A methionine at the end of a helix, just ahead of a glycine-proline-proline loop, was the landmark of this site on the GST N-terminal domain-containing protein from Marasmius oreades. The binder was a nanobody, and each design was ranked against the parent, meaning the best design up to that point. Every structure and effect on binding here was computed, not measured.

Target sequence: MITVYDLGPSKLPEHLGGSPYTRKVIFSLNYKKLPFKVSFLTFSEIERTAKSIGAPPTTTHPDGSPKYTVPFIQDSSTGKSISDSLLIAEYLDKAYPTTPKLVPEGTRVLQAVFADAVTAKVRYALTSAFIPKFLEWFSPEFLAEIEKRMGPPKLLSQEETKEVWAKGKKSFDELLSAYESAGVGKFVVGGDKPVFADLALAAMLSGVKIMFGDESEEWKDVSGWIGGRAGKVVEETLKYERV

Starting nanobody, numbered sequentially along the chain: QVQLQESGGGLVQPGGSLRLSCAASGFTDDNYDDYWVRQAPEKGLEWVSTIDGYTGSTYYKDSVKGRFTVSRDNAKNTLYLQMNSLKPEDAAQYYCAKREGPLISVWKGSGVFDYRGQGTQVTVSS

Predicted structure:
């Protein structure tokens, strides 16, 4: 039994926990048809839970001490605990070799770079636009703790919101020339089956659809990004969202 | 190795001005949000101001609006806090801090402030 640890609980549908980063793991497990359950952790539970099950830190704090993040998994059938979505994908390929590969031989570096670029584009362009939905997702107690340390959440004006979405589109559309000039099919490594990098892209973009709704102006806009590939990749991977 | 170094604190009379600086080094990703936070004796950490790493928009605690101005010189990788019309209530240890985007650290379940300097003392006395 594989347990996926995610930030929560949230008011989103149960299979879509609080962290879009964990969606990369959920998509990967569903793509491989591996059964799993989700365990929700509060902010304060992440480090102690990771330590108690042997899930490694993912980075360090500035003082050099280890820093623990979601997602991480525990696989009770192997006794392994793994952190980081790409490392988890590689673990799954090795532990379950009869399942479709997420990280085919020779593709790891390229997939890691692509997934990092997607994450950076979300981080730098879109997270301010997500604040109103973030306020809907979490308890007043959790939001009060954040406000005490970070100040009140910045609420964008209508004009600022338009700018953030436009900059997001411009940032993601930078990927279009790589797709066109490389001659790549609809998936990153060229073929009719997704790999980890495709699922990472879909996991990040599907958050807009889930948070704002299928008929929202925000999702209609985003689905047209990357020359329409944003909408296509989310539709092609929709079957991997459900738990 | 990343480092943040605050400077520019000191003793000032009420109504006076100070300009704090925060020199950043070792950051390869220049889209962090930049924060000024402060801590008075026997009080918790208090947010003062933010500059958004992507948009450049600035935000202030209500009690300092109109008196404090945050700015950033990207060429020098330096954050500034211009503090005017200082009050005894502003006396504190001031820290600059950096954090990945507004929600990223929360979504990963990491700390509230990913990076913080050692601080510089501001004393306001008559």
């Amino acid at each position: 039994m594989i347990t996926v640890y995610d930030l929560g609980p949230s008011k989103l549908p149960e299979h879509l926990g609080g962290s879009p980063y964990t969606r990369k793991v959920i998509f990967s497990l569903n793509y491989k048809k591996l059964p799993f359950k989700v365990s929700f952790l509060t902010f304060s539970e992440i480090e102690r839970t990771a330590k108690s099950i042997g899930a490694p830190p993912t980075t360090t704090h500035p003082d050099g001490s280890p820093k623990y993040t979601v997602p991480f998994i525990q696989d009770s059938s192997t006794g392994k605990s793994i952190s980081d979505s790409l490392l988890i994908a590689e673990y799954l390929d090795k532990a379950y070799p009869t399942t479709p590969k997420l990280v085919p031989e020779g593709t790891r570096v390229l997939q890691a770079v692509f997934a990092d670029a997607v994450t950076a584009k979300v981080r730098y362009a879109l997270t301010s636009a997500f604040i109103p939905k973030f306020l809907e997702w979490f308890s007043p107690e959790f939001l009060a703790e954040i406000e005490k340390r970070m100040g009140p959440p910045k609420l964008l004006s209508q004009e600022e919101t338009k700018e953030v979405w436009a900059k997001g589109k411009k940032s993601f559309d930078e990927l279009l020339s790589a797709y066109e000039s490389a001659g790549v099919g609809k998936f990153v490594v060229g073929g009719d089956k997704p790999v980890f990098a495709d699922l990472a892209l879909a996991a990040m973009l599907s958050g807009v659809k889930i948070m704002f709704g299928d008929e929202s102006e925000e999702w209609k806009d985003v689905s047209g990004w990357i020359g329409g590939r944003a909408g296509k990749v989310v539709e092609e991977t929709l079957k991997y969202e459900r738990v | 190795q990343v480092q943040l170094q605050e400077s520019g604190g000191g003793l000032v009379q009420p109504g006076g001005s100070l300009r704090l600086s925060c020199a950043a080094s070792g950051f390869t990703d220049d889209n962090y949000d930049d924060y000024w936070v402060r801590q008075a004796p026997e009080k918790g950490l208090e947010w003062v101001s933010t500059i958004d790493g992507y948009t450049g928009s600035t935000y202030y605690k209500d009690s300092v609006k109109g008196r404090f101005t945050v700015s950033r010189d990207n060429a020098k990788n330096t954050l500034y806090l211009q503090m005017n019309s200082l009050k005894p209530e502003d006396a504190a240890q001031y820290y600059c801090a950096k954090r990945e985007g507004p929600l990223i650290s929360v979504w990963k379940g990491s700390g509230v402030f990913d990076y913080r300097g050692q601080g510089t003392q501001v004393t306001v006395s008559s």

The design containing R99→V and W107→R, both in CDR3, was predicted to bind more loosely than the start. Neither sequence settled into a reliable pose, so no contact explained the drop, and neither substitution could be blamed alone.

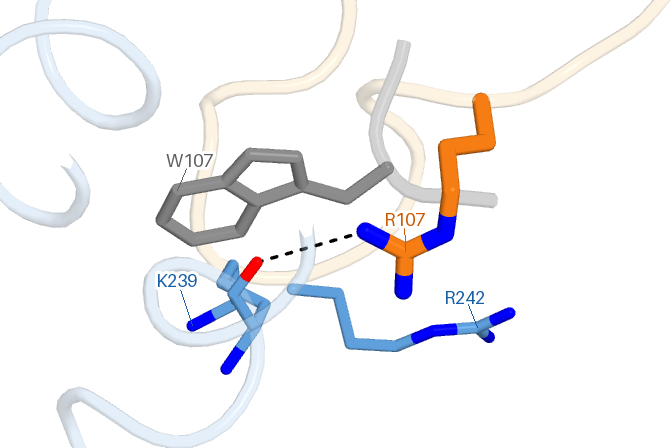
W107→R near target K239 and R242, with the old binder laid onto the new pose (old side chain gray, new one orange, target residues blue). In every panel, a dashed line is a polar contact in that particular model; the text follows the consensus of the predictions, so the two can differ.

V112→G in CDR3 made the binder more potent in the prediction. A credible pose now appeared, although G112 only grazed target K67. Removing the branched side chain may have relieved crowding or let the loop bend differently. This design became the parent.

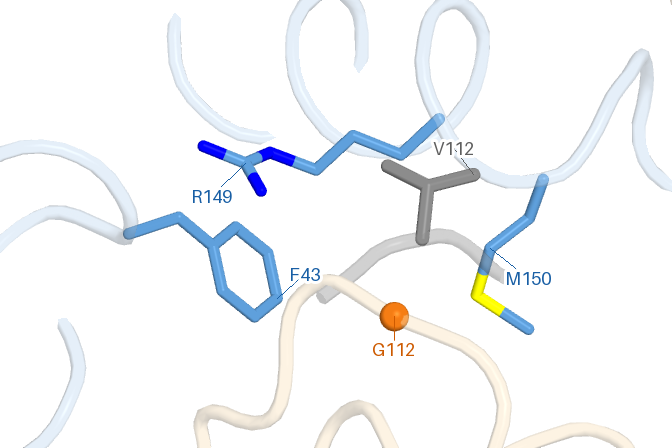
V112→G, with target F43, R149 and M150.

Predicted affinity fell after K108→T in CDR3. The lysine had rested against target Y21 and T69, with a backbone-to-backbone hydrogen bond to target V70. The threonine design could not be placed reliably, which left the cause uncertain, and the parent stayed.

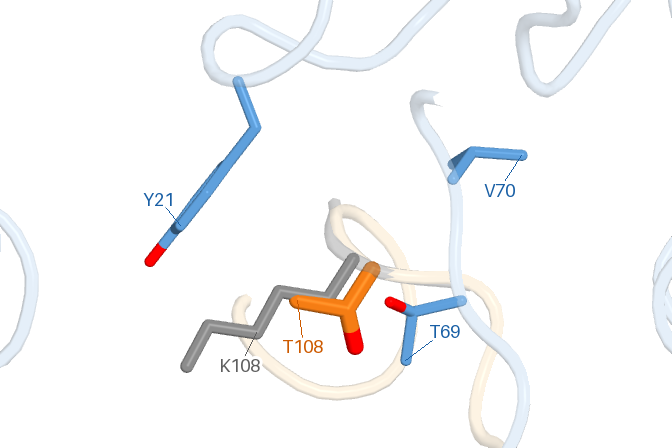
K108→T, with target Y21, T69 and V70.

After P102→W in CDR3, the binder showed a computed gain in affinity. Proline had sat against target T127 and S128. Tryptophan reached target I131, F134, I146, M150, P152 and P153 and hydrogen-bonded to the G151 backbone. A large ring with one NH donor plausibly suited this hydrophobic patch and its available carbonyl. Binder S105 also met target M150, while binder S110 traded its hydrogen bond to target K67 for packing. W102 was carried forward.

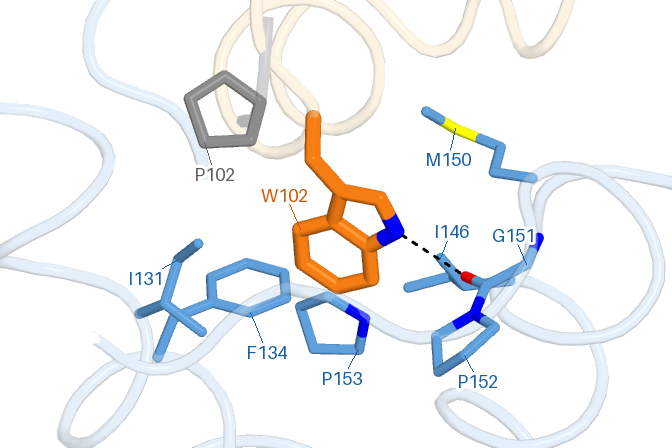
P102→W, with target I131, F134, I146 and M150 through P153.

The design containing I104→T in CDR3 was predicted to bind about as tightly as the parent. Isoleucine had touched target R123 and T127, whereas the smaller, more polar threonine reached only R123. The T127 contact seemed dispensable here. As with every tie, the parent was retained.

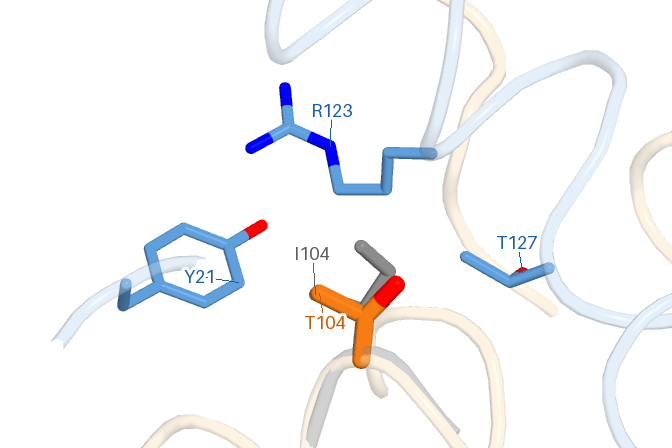
I104→T, with target Y21, R123 and T127.

R99→M left the binder about equally potent in the prediction. Arginine had leaned on target M150 and hydrogen-bonded to its backbone, and methionine kept only the packing. Binder N31 also lost contact with target R123. Apparently the charge and hydrogen bond at position 99 brought little net benefit.

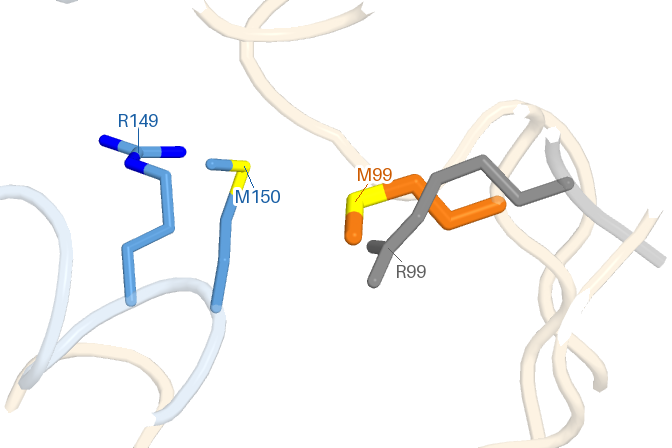
R99→M, with target R149 and M150.

Modelled affinity was essentially unchanged after S57→R in CDR2. Serine had only brushed target E160, while arginine formed a salt bridge with it and a hydrogen bond to the target L155 backbone. The cost of desolvating and ordering a long charged side chain may have offset those bonds.

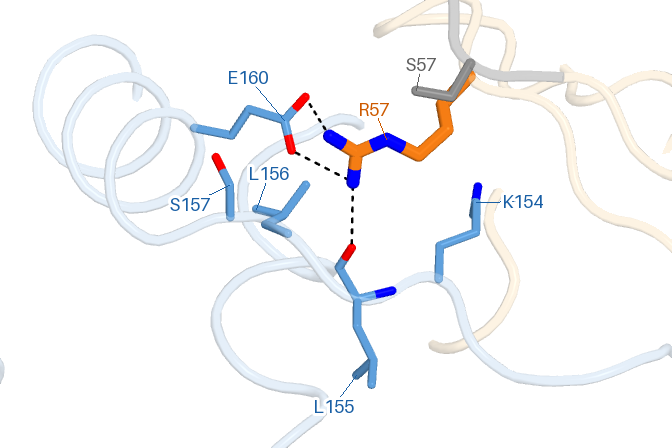
S57→R, with target K154 through S157 and E160.

After I104→L, the binder's expected affinity matched the parent's. Leucine kept the contacts with target R123 and T127 and added Y21, and binder W107 gained a hydrogen bond to the target G18 backbone. The extra contacts brought no clear advantage, suggesting a position tolerant of different shapes.

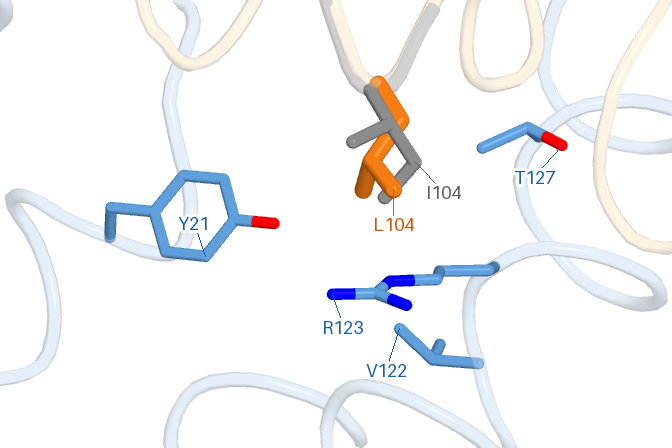
I104→L, with target Y21, V122, R123 and T127.

The design containing D29→K in CDR1 was predicted to bind with much the same tightness. Neither side chain made lasting contact with the target, which was probably why reversing the charge mattered so little.

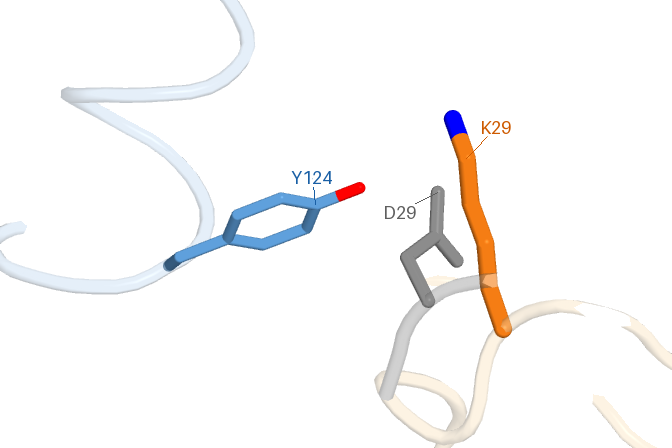
D29→K, with target Y124.

Y54→L in CDR2 left predicted potency about level. Tyrosine had lain against target V164 and K167, and leucine met target Y124 instead. One modest packing contact seemed to stand in for another.

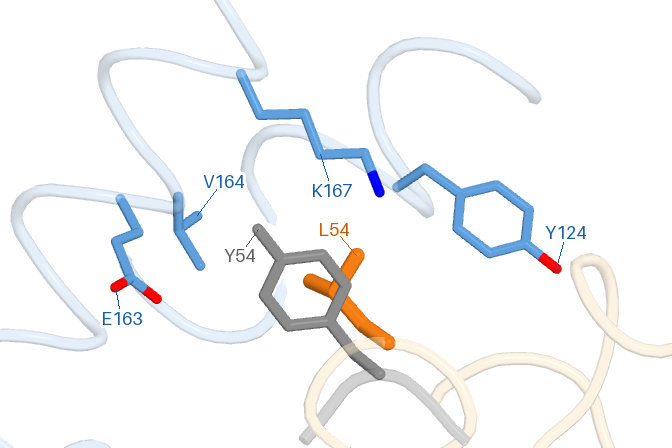
Y54→L, with target Y124, E163, V164 and K167.

Computed affinity held roughly steady after N31→R in CDR1 and Y59→K in CDR2. Asparagine had contacted target R123 and Y124, hydrogen-bonding to the latter, whereas R31 made a hydrogen bond through its backbone to R123. Binder Y59 had rested on target K154, but K59 only skimmed P152 through K154. Either both changes were minor or their effects cancelled.

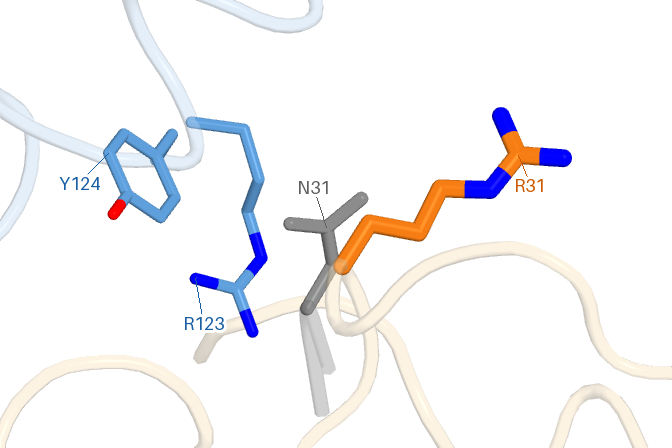
N31→R, with target R123 and Y124.

After N31→F, the binder again showed predicted parity with the parent. Phenylalanine preserved the packing against target R123 and Y124 but gave up the hydrogen bond to Y124, so that bond looked replaceable.

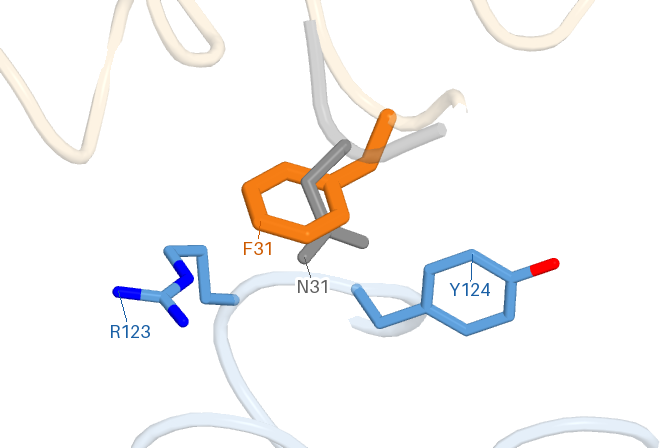
N31→F, with target R123 and Y124.

The design containing W102→S was predicted to bind more loosely. Serine touched only target T127, abandoning the hydrophobic patch and the G151 hydrogen bond, and binder S105 came away from target M150. Like proline, serine was presumably too small to span this surface. The parent kept its tryptophan.

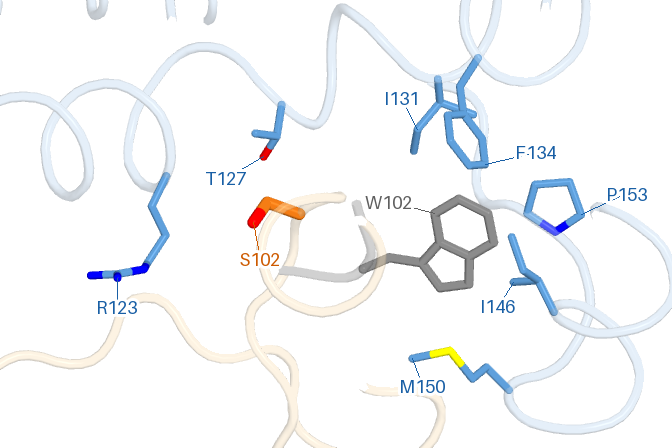
W102→S, with target T127, I131, F134, I146, M150 and P153.

S57→R together with S105→A in CDR3 left the binder about as potent in the prediction. Arginine again bonded to target E160 and the L155 backbone, and binder Y54 picked up target A125. Alanine sat against target M150 as serine had, suggesting that this contact did not need the hydroxyl.

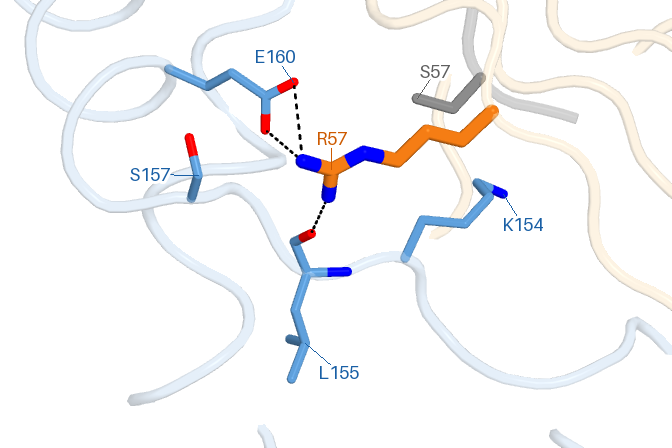
S57→R, with target K154, L155, S157 and E160.

Predicted affinity improved after R99→L and K108→T. Leucine lost arginine's hydrogen bond to target M150 and hardly reached that residue. Meanwhile, binder framework residue W47 gained packing against M150 and a backbone-to-backbone hydrogen bond with target K148. T108 kept lysine's contacts with target Y21, T69 and V70. Binder N31 and Y54 lost their contacts with target R123 and K167, respectively.

The framework may have seated more closely, but neither substitution could take the credit alone. K108→T had ranked worse in a parent with P102 and R99, so its effect may have depended on its neighbors. Both substitutions were carried forward.

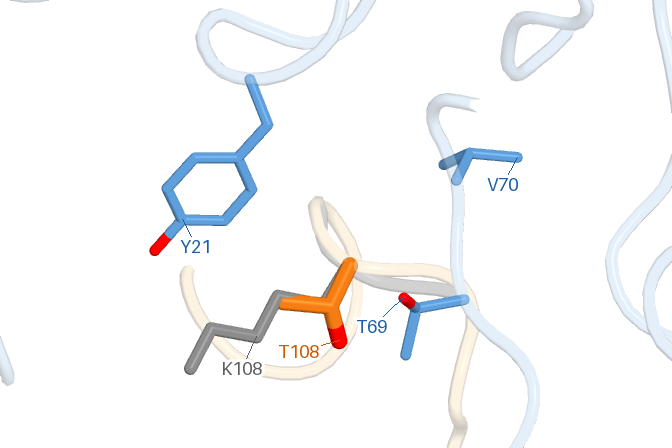
K108→T, with target Y21, T69 and V70.

After S57→R on this parent, the binder showed a predicted gain in affinity. Serine had made no stable contact, and arginine merely grazed target E160, so the local contacts did not explain the result. Elsewhere, binder W107 gained target F134, binder W102 lost target I131, and binder D114 moved its salt bridge from target K67 to R123. Given the earlier ties involving R57, the benefit was probably indirect and specific to this background. This design became the parent.

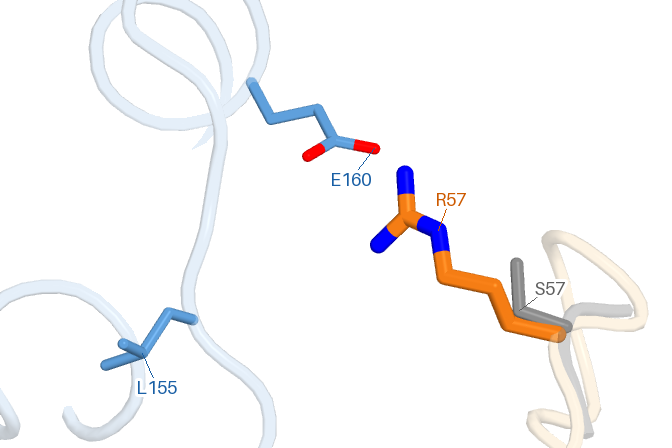
S57→R, with target L155 and E160.

The design containing W102→D and D114→G, both in CDR3, was predicted to bind far more loosely, and no dependable pose remained. The substitutions removed both the ring that had covered target I146, M150, P152 and P153 and the salt bridge to target R123. A small, charged aspartate would be expected to suit that nonpolar patch poorly, although the two effects were not separated. The parent stayed.

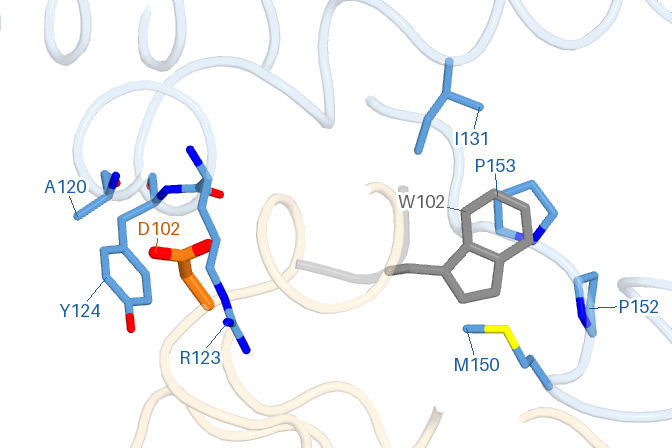
W102→D, with the variant laid onto the earlier design's pose, near target R123, I131, M150, P152 and P153.

The best design overall carried S57→R, R99→L, P102→W, K108→T and V112→G. Its predicted binding was far better than the start's, and its interface was modelled with confidence.

Final sequence: QVQLQESGGGLVQPGGSLRLSCAASGFTDDNYDDYWVRQAPEKGLEWVSTIDGYTGRTYYKDSVKGRFTVSRDNAKNTLYLQMNSLKPEDAAQYYCAKLEGWLISVWTGSGGFDYRGQGTQVTVSS

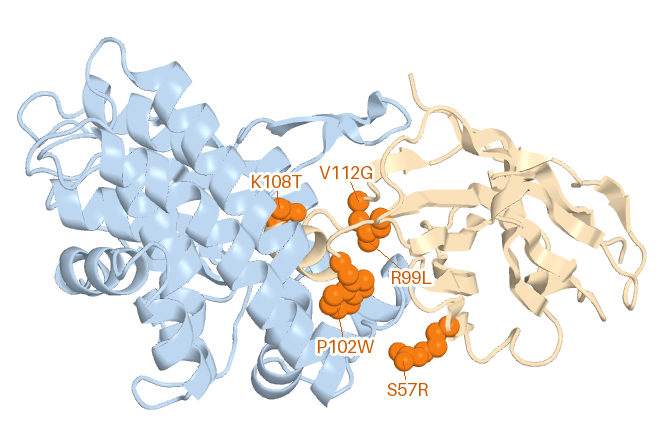
The whole final complex, with the target pale blue, the binder pale orange and the side chains that differ from the start as orange spheres.

For this target, the predictions favored a hydrophobic CDR3 spread over the surface around target F134 and M150. The clearest preference was tryptophan at binder position 102, combining broad packing with a hydrogen bond to target G151. Binder L103, V106 and W107 all met target F134, and W107 also reached S19, P20 and Y21. Backbone pairing tied binder T108 to target V70 and binder W47 to target K148. Salt bridges joined binder D33 and D52 to target K154, binder D114 to target R123, and binder R116 to target D63. Most of these roles rested on the modelled structure, without an isolated test.

The predictions also favored glycine at binder position 112, L99 and T108 as a pair, and R57 once that pair was present. Positions 29, 31, 54 and 104 tolerated the substitutions tried. The things to avoid were a small side chain at 102, especially aspartate combined with the loss of D114, and the pairing of V99 with R107.